The starting design was a nanobody whose CDR3 lay across a helical, largely hydrophobic surface of a NIPSNAP domain-containing protein from Sphingomonadales, with CDR2 and the framework resting against a neighbouring patch.

Target: MNCKHLLLSVAAAVSAAAMSAPASAQIELYKDYEPSPQVVEMTTVQVDDGQFETYLQGLKSTWIASNEVAKKLGIIKDYHIYWNTAPTVGTFDLVLEIVYPSVEDWAGSKANYMKFLDAYGKANIDKGDETVRSLYNKIREIKATYVMREVIVH

Starting nanobody: QVQLQESGGGLVQAGGSLRLSCAVSGSTFSDYSFGWYRQAPGKQREFVASILPGGGTIYRDSVKGRFTISRDNAKNTVYLQMNSLKPEDTAVYYCNAKDEKNIAVPPANIYWGQGTQVTVSS

The predicted pose of the binder on its target:
């Protein structure tokens, strides 16, 4: 992972003609831009032909229900499902997005897991695992996961 | 069930290096993200580094450039190379695993190891 220290051209010993201060012409991390403390996790999913509504119906009682609990607990900030309505052939149909308040929340913690377990319940976790094996794995393919931070430009 | 076993901790002088290992069993290793966390006495457990199934990595800012997370899919092992160690890096280090293929219940798909002690003397 690369830190964003993309900078700084070497200026030779300069001229009076080059009067512009590098500070006003140069974008600096934590001065002119910064990553949001929030983390956005996006999972791209390709759904088999004819299975879109079946998959969404399953998500209501699994992915959506669990994220509602996590949101009420403050473990996640929000979640979204995006439909890729003009896909390039062989790419993906949906993006499942979760917004976390911080890298630590995205990475997870034992404390947050135990709060979630207490609120959501092991039986519902087991039903989710069963649904992945018995339904989701037969009707969709997870293509990729991306972990991103919004760049805030001042 | 996924089982995680950390090793490679120990006592080291400031400025020194250690390499932690996390042996993973009971799963399809290539489907998981892995992370390292640490907890010093009297403090909350904090994130250190993570590596995604595709190899992308994420680091806590205070360790970026000093620590490197890696994975060996053939050996089912995750590593944390820790260089330029400081006394404030002293902690129990834990690895975890997140199942990236089981997204029906995302917050519940995390498994934890037992931890290994790292002590950095001044």
């Amino acid at each position: 992972m690369n830190c964003k220290h993309l900078l700084l051209s070497v200026a030779a010993a300069v001229s009076a003609a080059a009067m512009s201060a590098p500070a006003s012409a140069q974008i600096e991390l934590y001065k002119d831009y910064e990553p949001s403390p929030q983390v956005v996790e996006m999972t791209t999913v390709q759904v088999d032909d004819g299975q879109f509504e079946t998959y969404l119906q399953g998500l209501k009682s699994t992915w959506i229900a669990s994220n509602e609990v996590a949101k009420k607990l403050g473990i996640i900030k929000d979640y979204h499902i995006y439909w890729n309505t003009a896909p390039t052939v062989g790419t993906f149909d949906l993006v499942l997005e979760i917004v976390y308040p911080s890298v630590e929340d995205w990475a997870g913690s034992k404390a947050n897991y135990m709060k979630f377990l207490d609120a959501y319940g092991k039986a519902n976790i087991d039903k989710g695992d069963e649904t992945v094996r018995s339904l989701y794995n037969k009707i969709r393919e997870i293509k990729a996961t991306y972990v991103m931070r919004e760049v805030i430009v001042h | 069930q996924v089982q995680l076993q950390e090793s490679g901790g120990g006592l080291v002088q400031a400025g020194g290096s250690l390499r932690l290992s996390c042996a993973v069993s009971g799963s399809t290793f290539s489907d998981y993200s892995f992370g390292w966390y640490r907890q010093a006495p009297g403090k909350q457990r904090e994130f250190v580094a993570s590596i995604l199934p595709g190899g992308g990595t994420i680091y806590r800012d205070s360790v970026k450039g000093r620590f490197t997370i890696s994975r060996d899919n053939a050996k089912n092992t995750v590593y944390l190379q820790m260089n330029s160690l400081k006394p404030e890096d002293t902690a129990v280090y834990y690895c975890n695993a997140k199942d990236e293929k089981n997204i029906a219940v995302p917050p519940a798909n995390i498994y934890w190891g037992q931890g290994t002690q790292v002590t950095v003397s001044s």

Structures and binding effects here were all computational predictions, not measurements. Numbering is sequential along each chain, not an antibody scheme. Every mutated residue belonged to the binder, and the starting design was the initial running best.

The first trial put isoleucine in place of Thr57, asparagine in place of Lys98 and leucine in place of Ile103. Thr57 had no steady contact, Lys98 hydrogen-bonded to the backbone of target Trp106, and Ile103 packed against target Ile142. Honestly, this mutant looked like a large step backward in predicted binding. It found no reliable pose. Asparagine may have been too short for lysine's bond, but no single mutation could be blamed.

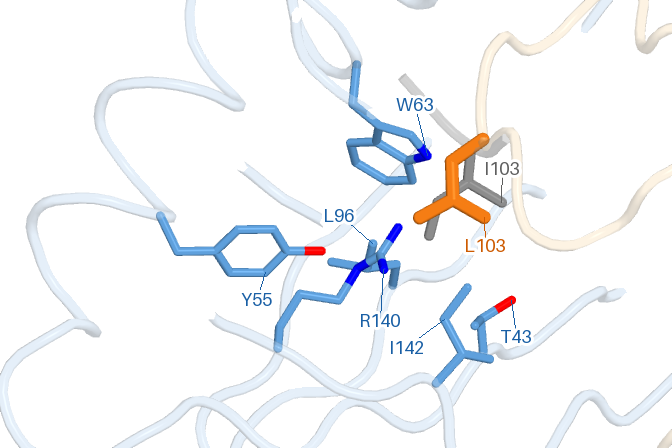
Leucine in place of Ile103 near target Arg140 and Ile142, with the old side chain gray, the new one orange and target residues blue. Dashes in these pictures mark polar contacts in a single prediction; some don't hold up in repeat predictions, and the text doesn't count them.

Consider next alanine in place of Ser50, valine in place of Thr57 and proline in place of Lys101. Ser50 touched target Trp106, Thr57 was free, and Lys101 lay against target Ile142 while its backbone bonded to target Arg140. The combination worsened predicted binding and left the pose uncertain. Proline, which lacks a backbone NH, may have disturbed CDR3.

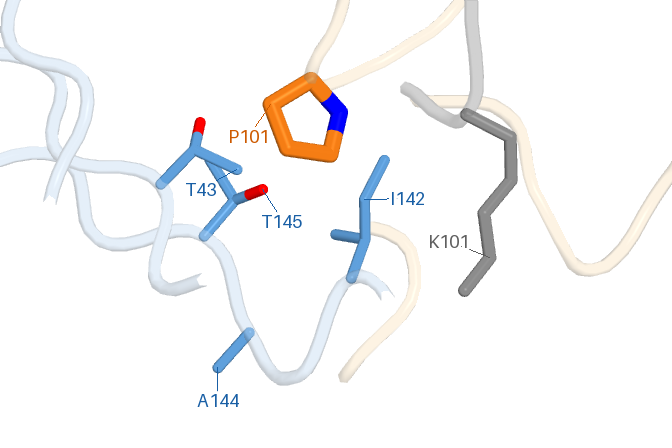
Proline in place of Lys101, laid onto the earlier pose, near target Ile142 and Thr145.

Leucine in place of Ile58, a CDR2 residue resting on target Trp106 and Val147, was tried alone. This binder was predicted to engage less tightly than the running best. No dependable pose emerged to explain why so conservative a change hurt.

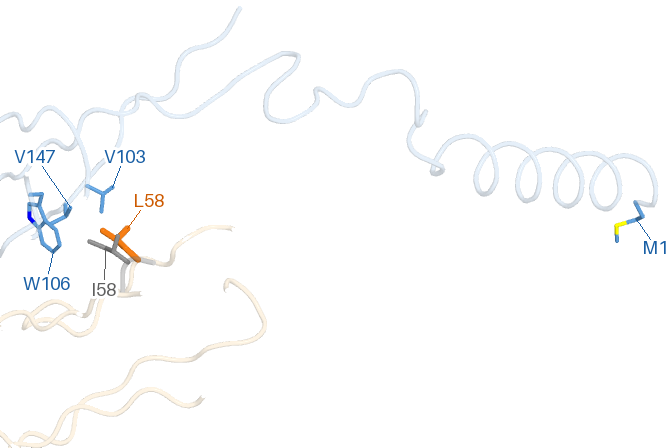
Leucine in place of Ile58 beside target Trp106 and Val147.

Methionine in place of Ile58 came with tyrosine in place of Lys101 and phenylalanine in place of Ala104. The first two positions made the contacts just described, while Ala104 touched target Thr62, Gly128 and Tyr136 and shared a backbone hydrogen bond with target Trp63. The mutant looked like a predicted setback. Its placement was unresolved, and crowding by the new rings was only one possible cause.

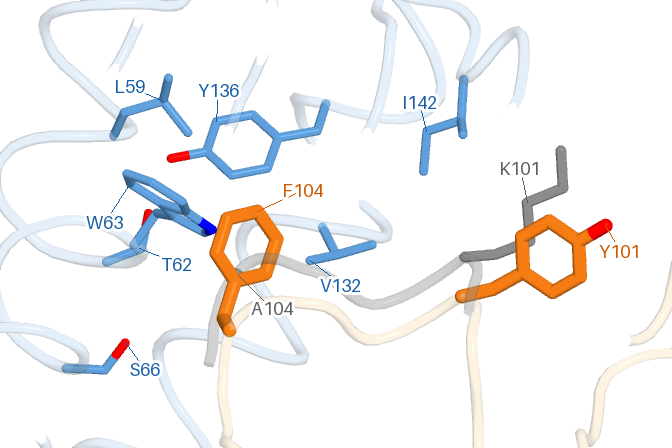
Phenylalanine in place of Ala104 and tyrosine in place of Lys101, near target Trp63, Tyr136 and Ile142.

Methionine in place of Lys98 altered only the side chain that bonded to target Trp106. It tended to weaken modelled binding, and no settled pose resulted. Methionine has much of lysine's length but no amino group, suggesting that the charged, hydrogen-bonding tip mattered.

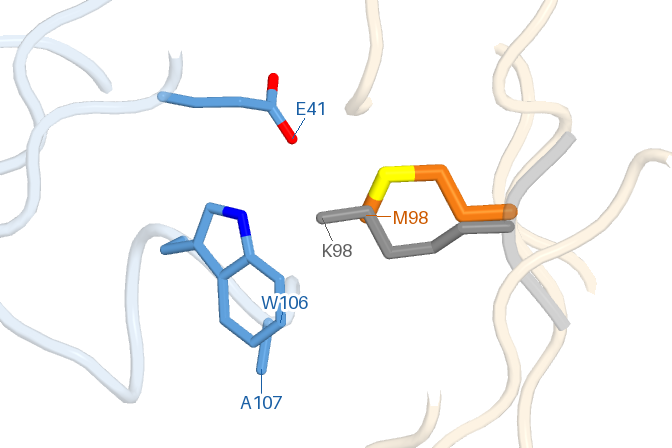
Methionine in place of Lys98 near target Glu41 and Trp106.

Another trial had isoleucine in place of Thr28 and glycine in place of both Ala104 and Ala108. Thr28 made no steady contact, Ala104 sat by target Thr62, and Ala108 touched target Phe116 and Ile125. This binder was expected to hold less tightly than the running best, and could not be placed reliably. The glycines probably removed packing and loosened the loop.

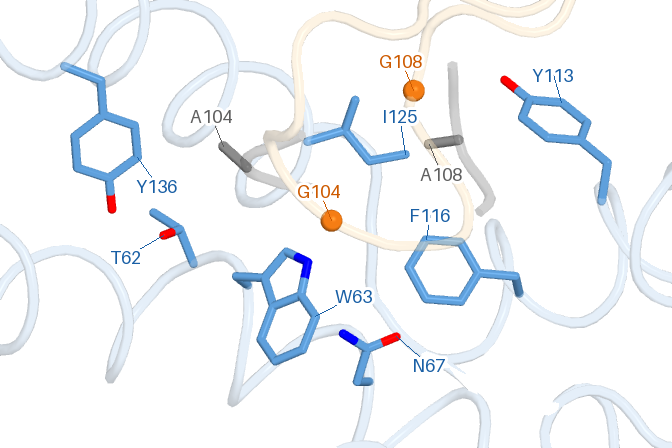
Glycine in place of Ala104 and Ala108, laid onto the earlier pose, near target Trp63, Phe116 and Ile125.

Glycine in place of Ala104 returned, with valine in place of Ile58 and arginine in place of Glu100. Besides the packing at binder positions 58 and 104, this changed a negative charge close to target Glu41. The mutant looked like a step backward in the prediction, with no trustworthy pose. Any benefit from reversing the charge may have been outweighed by the other mutations.

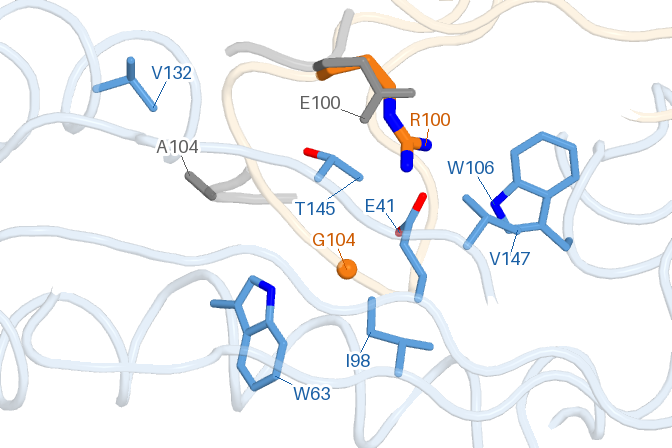
Glycine in place of Ala104 and arginine in place of Glu100, laid onto the earlier pose, near target Trp63 and Glu41.

Consider valine in place of Ile58, leucine in place of Glu100 and valine in place of Ile110. Ile58 rested on target Trp106 and Val147, Glu100 neighboured target Glu41, and Ile110 grazed target Ala107 and Gly108. Predicted binding stayed about the same, and the running best was kept. Val58 met target Val103 and Leu100 met target Thr145, but binder Ala108 and Trp112 each lost a contact, so gains and losses perhaps cancelled.

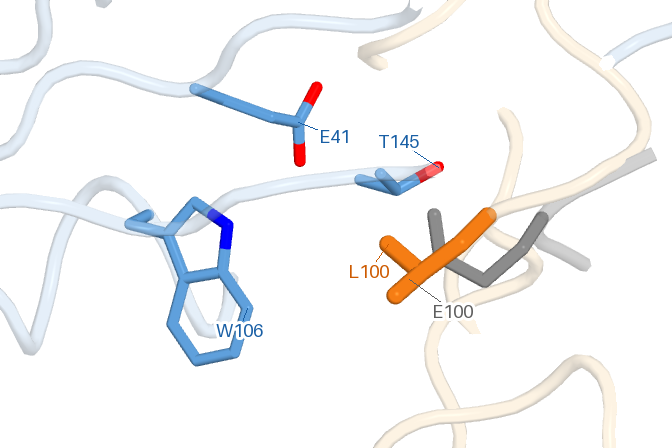
Leucine in place of Glu100 near target Glu41 and Thr145.

The next trial put leucine in place of Ala104, phenylalanine in place of Val105 and histidine in place of Asn109. Ala104 lay by target Thr62 and Gly128, Val105 touched target Ser66, Phe116, Tyr120 and Ile125, and Asn109 had no steady partner. This binder was predicted to engage more tightly and became the running best. The pose shifted: Leu104 packed against target Thr62, Trp63, Gly128 and Val132, and Phe105 against target Ala70, Ile75 and Phe116. His109 remained free, and binder Lys98 lost its hydrogen bond. The larger hydrophobic pair plausibly filled the space between the helices better, although neither was tested alone.

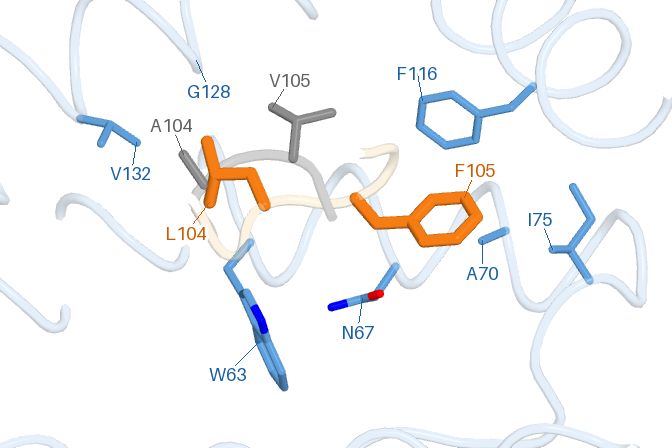
Phenylalanine in place of Val105 and leucine in place of Ala104 among target Trp63, Ile75, Phe116 and Val132.

On that design came leucine in place of Ser50, isoleucine in place of Glu100 and methionine in place of Leu104. Ser50 touched target Trp106, Glu100 now brushed target Ile142 and Thr145, and Leu104 lay between the helices. Honestly, the mutant looked far worse in predicted binding. No convincing pose remained; crowding at binder position 50 or a poorer fit at 104 could have contributed.

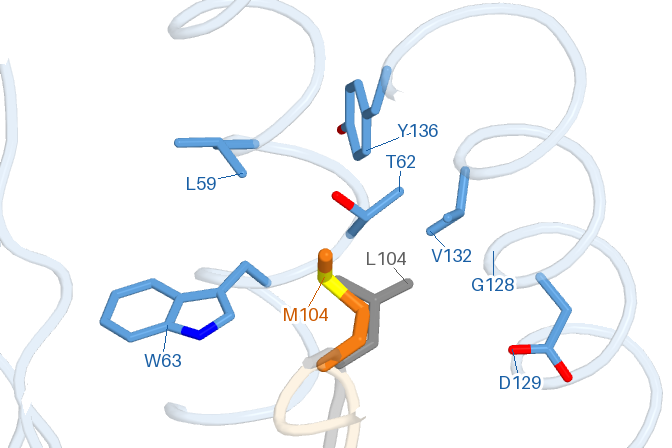
Methionine in place of Leu104 near target Trp63, Gly128 and Val132.

Histidine in place of Asn102 changed a CDR3 residue that hydrogen-bonded to target Asp129 and touched target Val132. It tended to worsen computed binding. Histidine kept both interactions and added packing on Asp129, so the contacts did not explain the loss.

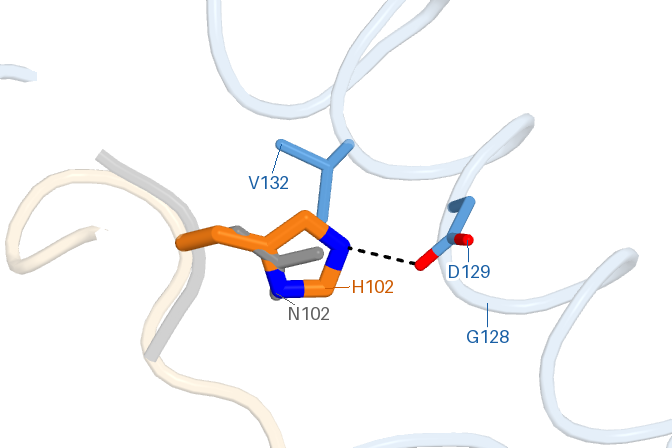
Histidine in place of Asn102 beside target Asp129 and Val132.

Leucine in place of Ile58 reappeared, with glutamine in place of Glu100 and valine in place of Pro107. Ile58 still rested on target Trp106 and Val147, Glu100 made only glancing contact, and Pro107 had no steady partner in this pose. The binder was predicted to engage far more tightly and took over as the running best. In another shifted pose, Val107 packed against target Asn112, Tyr113 and Phe116, Gln100 against target Thr145, and Leu58 against target Val147. Binder Asp61 and Asn96 gained hydrogen bonds to target Tyr30 and Ala107, respectively. Valine's aromatic neighbours and the removal of a negative charge were plausible reasons. Leu58 had hurt on its own earlier, so it was either a passenger or dependent on context.

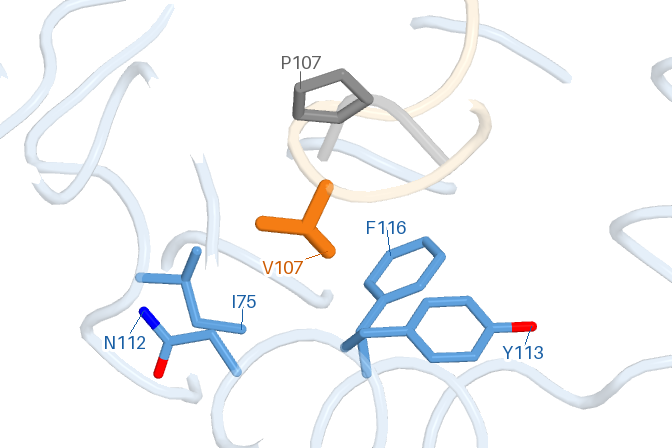
Valine in place of Pro107 near target Asn112, Tyr113 and Phe116, with the old binder laid onto the new pose.

That design received tyrosine in place of Ser33, isoleucine in place of Leu52 and phenylalanine in place of Ile110. Ser33 and Leu52 touched target Trp106, Leu52 also reached target Val147, and Ile110 met target Ala107. The mutant looked like a major predicted setback. Tyr33 stayed on target Trp106 and Phe110 spread over target Ala107 to Ser109, but Ile52 lost its packing. A salt bridge that binder Lys98 had by then formed with target Glu41 also vanished. The added bulk may have displaced these contacts.

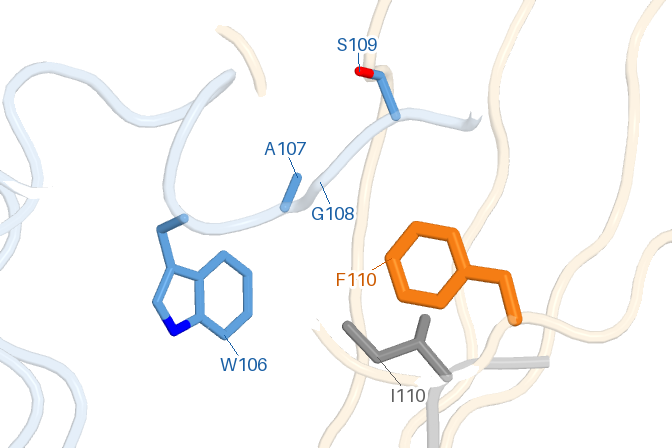
Phenylalanine in place of Ile110 near target Ala107, Gly108 and Ser109.

Consider arginine in place of Ser33, methionine in place of Leu52 and arginine in place of Lys98. All three original residues touched target Trp106, and Lys98 also bonded to its backbone and to target Glu41 and Tyr100. Together the mutations weakened predicted binding. Met52 kept leucine's contacts and Arg33 took over the bonds to target Glu41 and Trp106, while Arg98 barely reached the target. Relocating the positive charge apparently did not replace lysine's whole network.

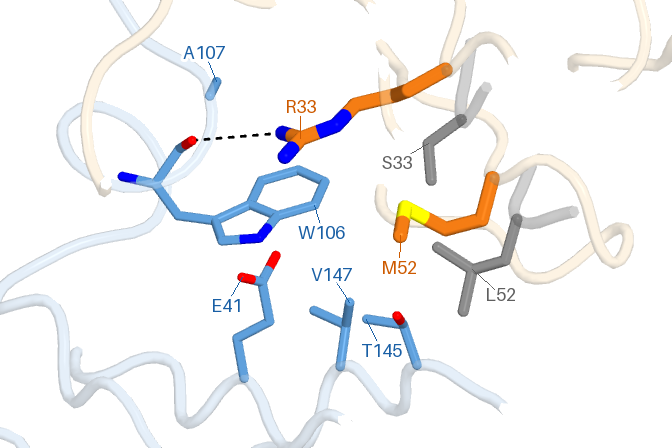
Methionine in place of Leu52 and arginine in place of Ser33 near target Glu41, Trp106 and Val147.

Valine in place of Ser50 changed a single CDR2 residue lying against target Trp106. This binder was predicted to engage more tightly and became the running best. Valine kept the same partner, probably offering the indole ring a better nonpolar surface. Alanine and leucine there had come only in losing combinations, which left the size preference uncertain.

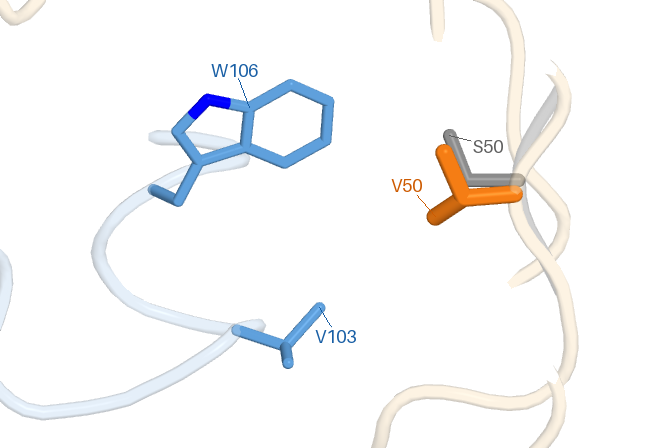
Valine in place of Ser50 near target Val103 and Trp106.

That last design was the best overall, with a confidently modelled interface and far better predicted binding than the start. It carried Val50, Leu58, Gln100, Leu104, Phe105, Val107 and His109.

Final nanobody: QVQLQESGGGLVQAGGSLRLSCAVSGSTFSDYSFGWYRQAPGKQREFVAVILPGGGTLYRDSVKGRFTISRDNAKNTVYLQMNSLKPEDTAVYYCNAKDQKNILFPVAHIYWGQGTQVTVSS

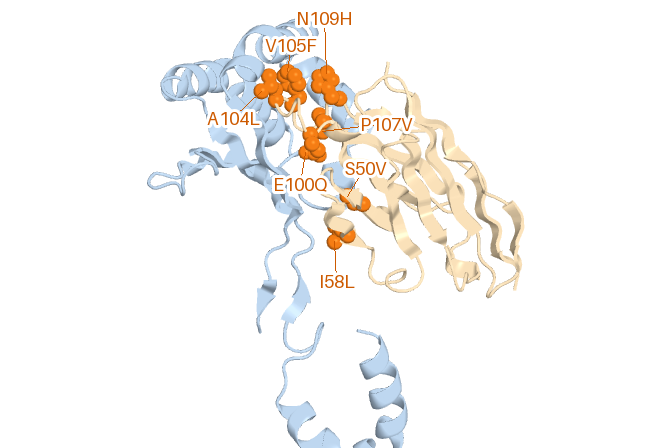
The final complex, with the target pale blue, the binder pale orange and side chains differing from the start as orange spheres.

The predictions favored hydrophobic CDR3 side chains against the target's helices: Leu104 by target Trp63 and Val132, Phe105 and Pro106 by target Phe116, and Val107 by target Tyr113. They also favored compact nonpolar packing on target Trp106 from binder Val50 and Leu52, with binder Ile103 covering target Ile142. The preferred polar anchors were binder Lys98, reaching target Glu41, Tyr100 and the Trp106 backbone, and binder Asn102, reaching target Asp129, with neutral glutamine at binder position 100. Replacing either anchor was disfavored. So were glycines at binder positions 104 and 108, proline at 101 and bulky residues at 33, though these were tested only alongside other mutations.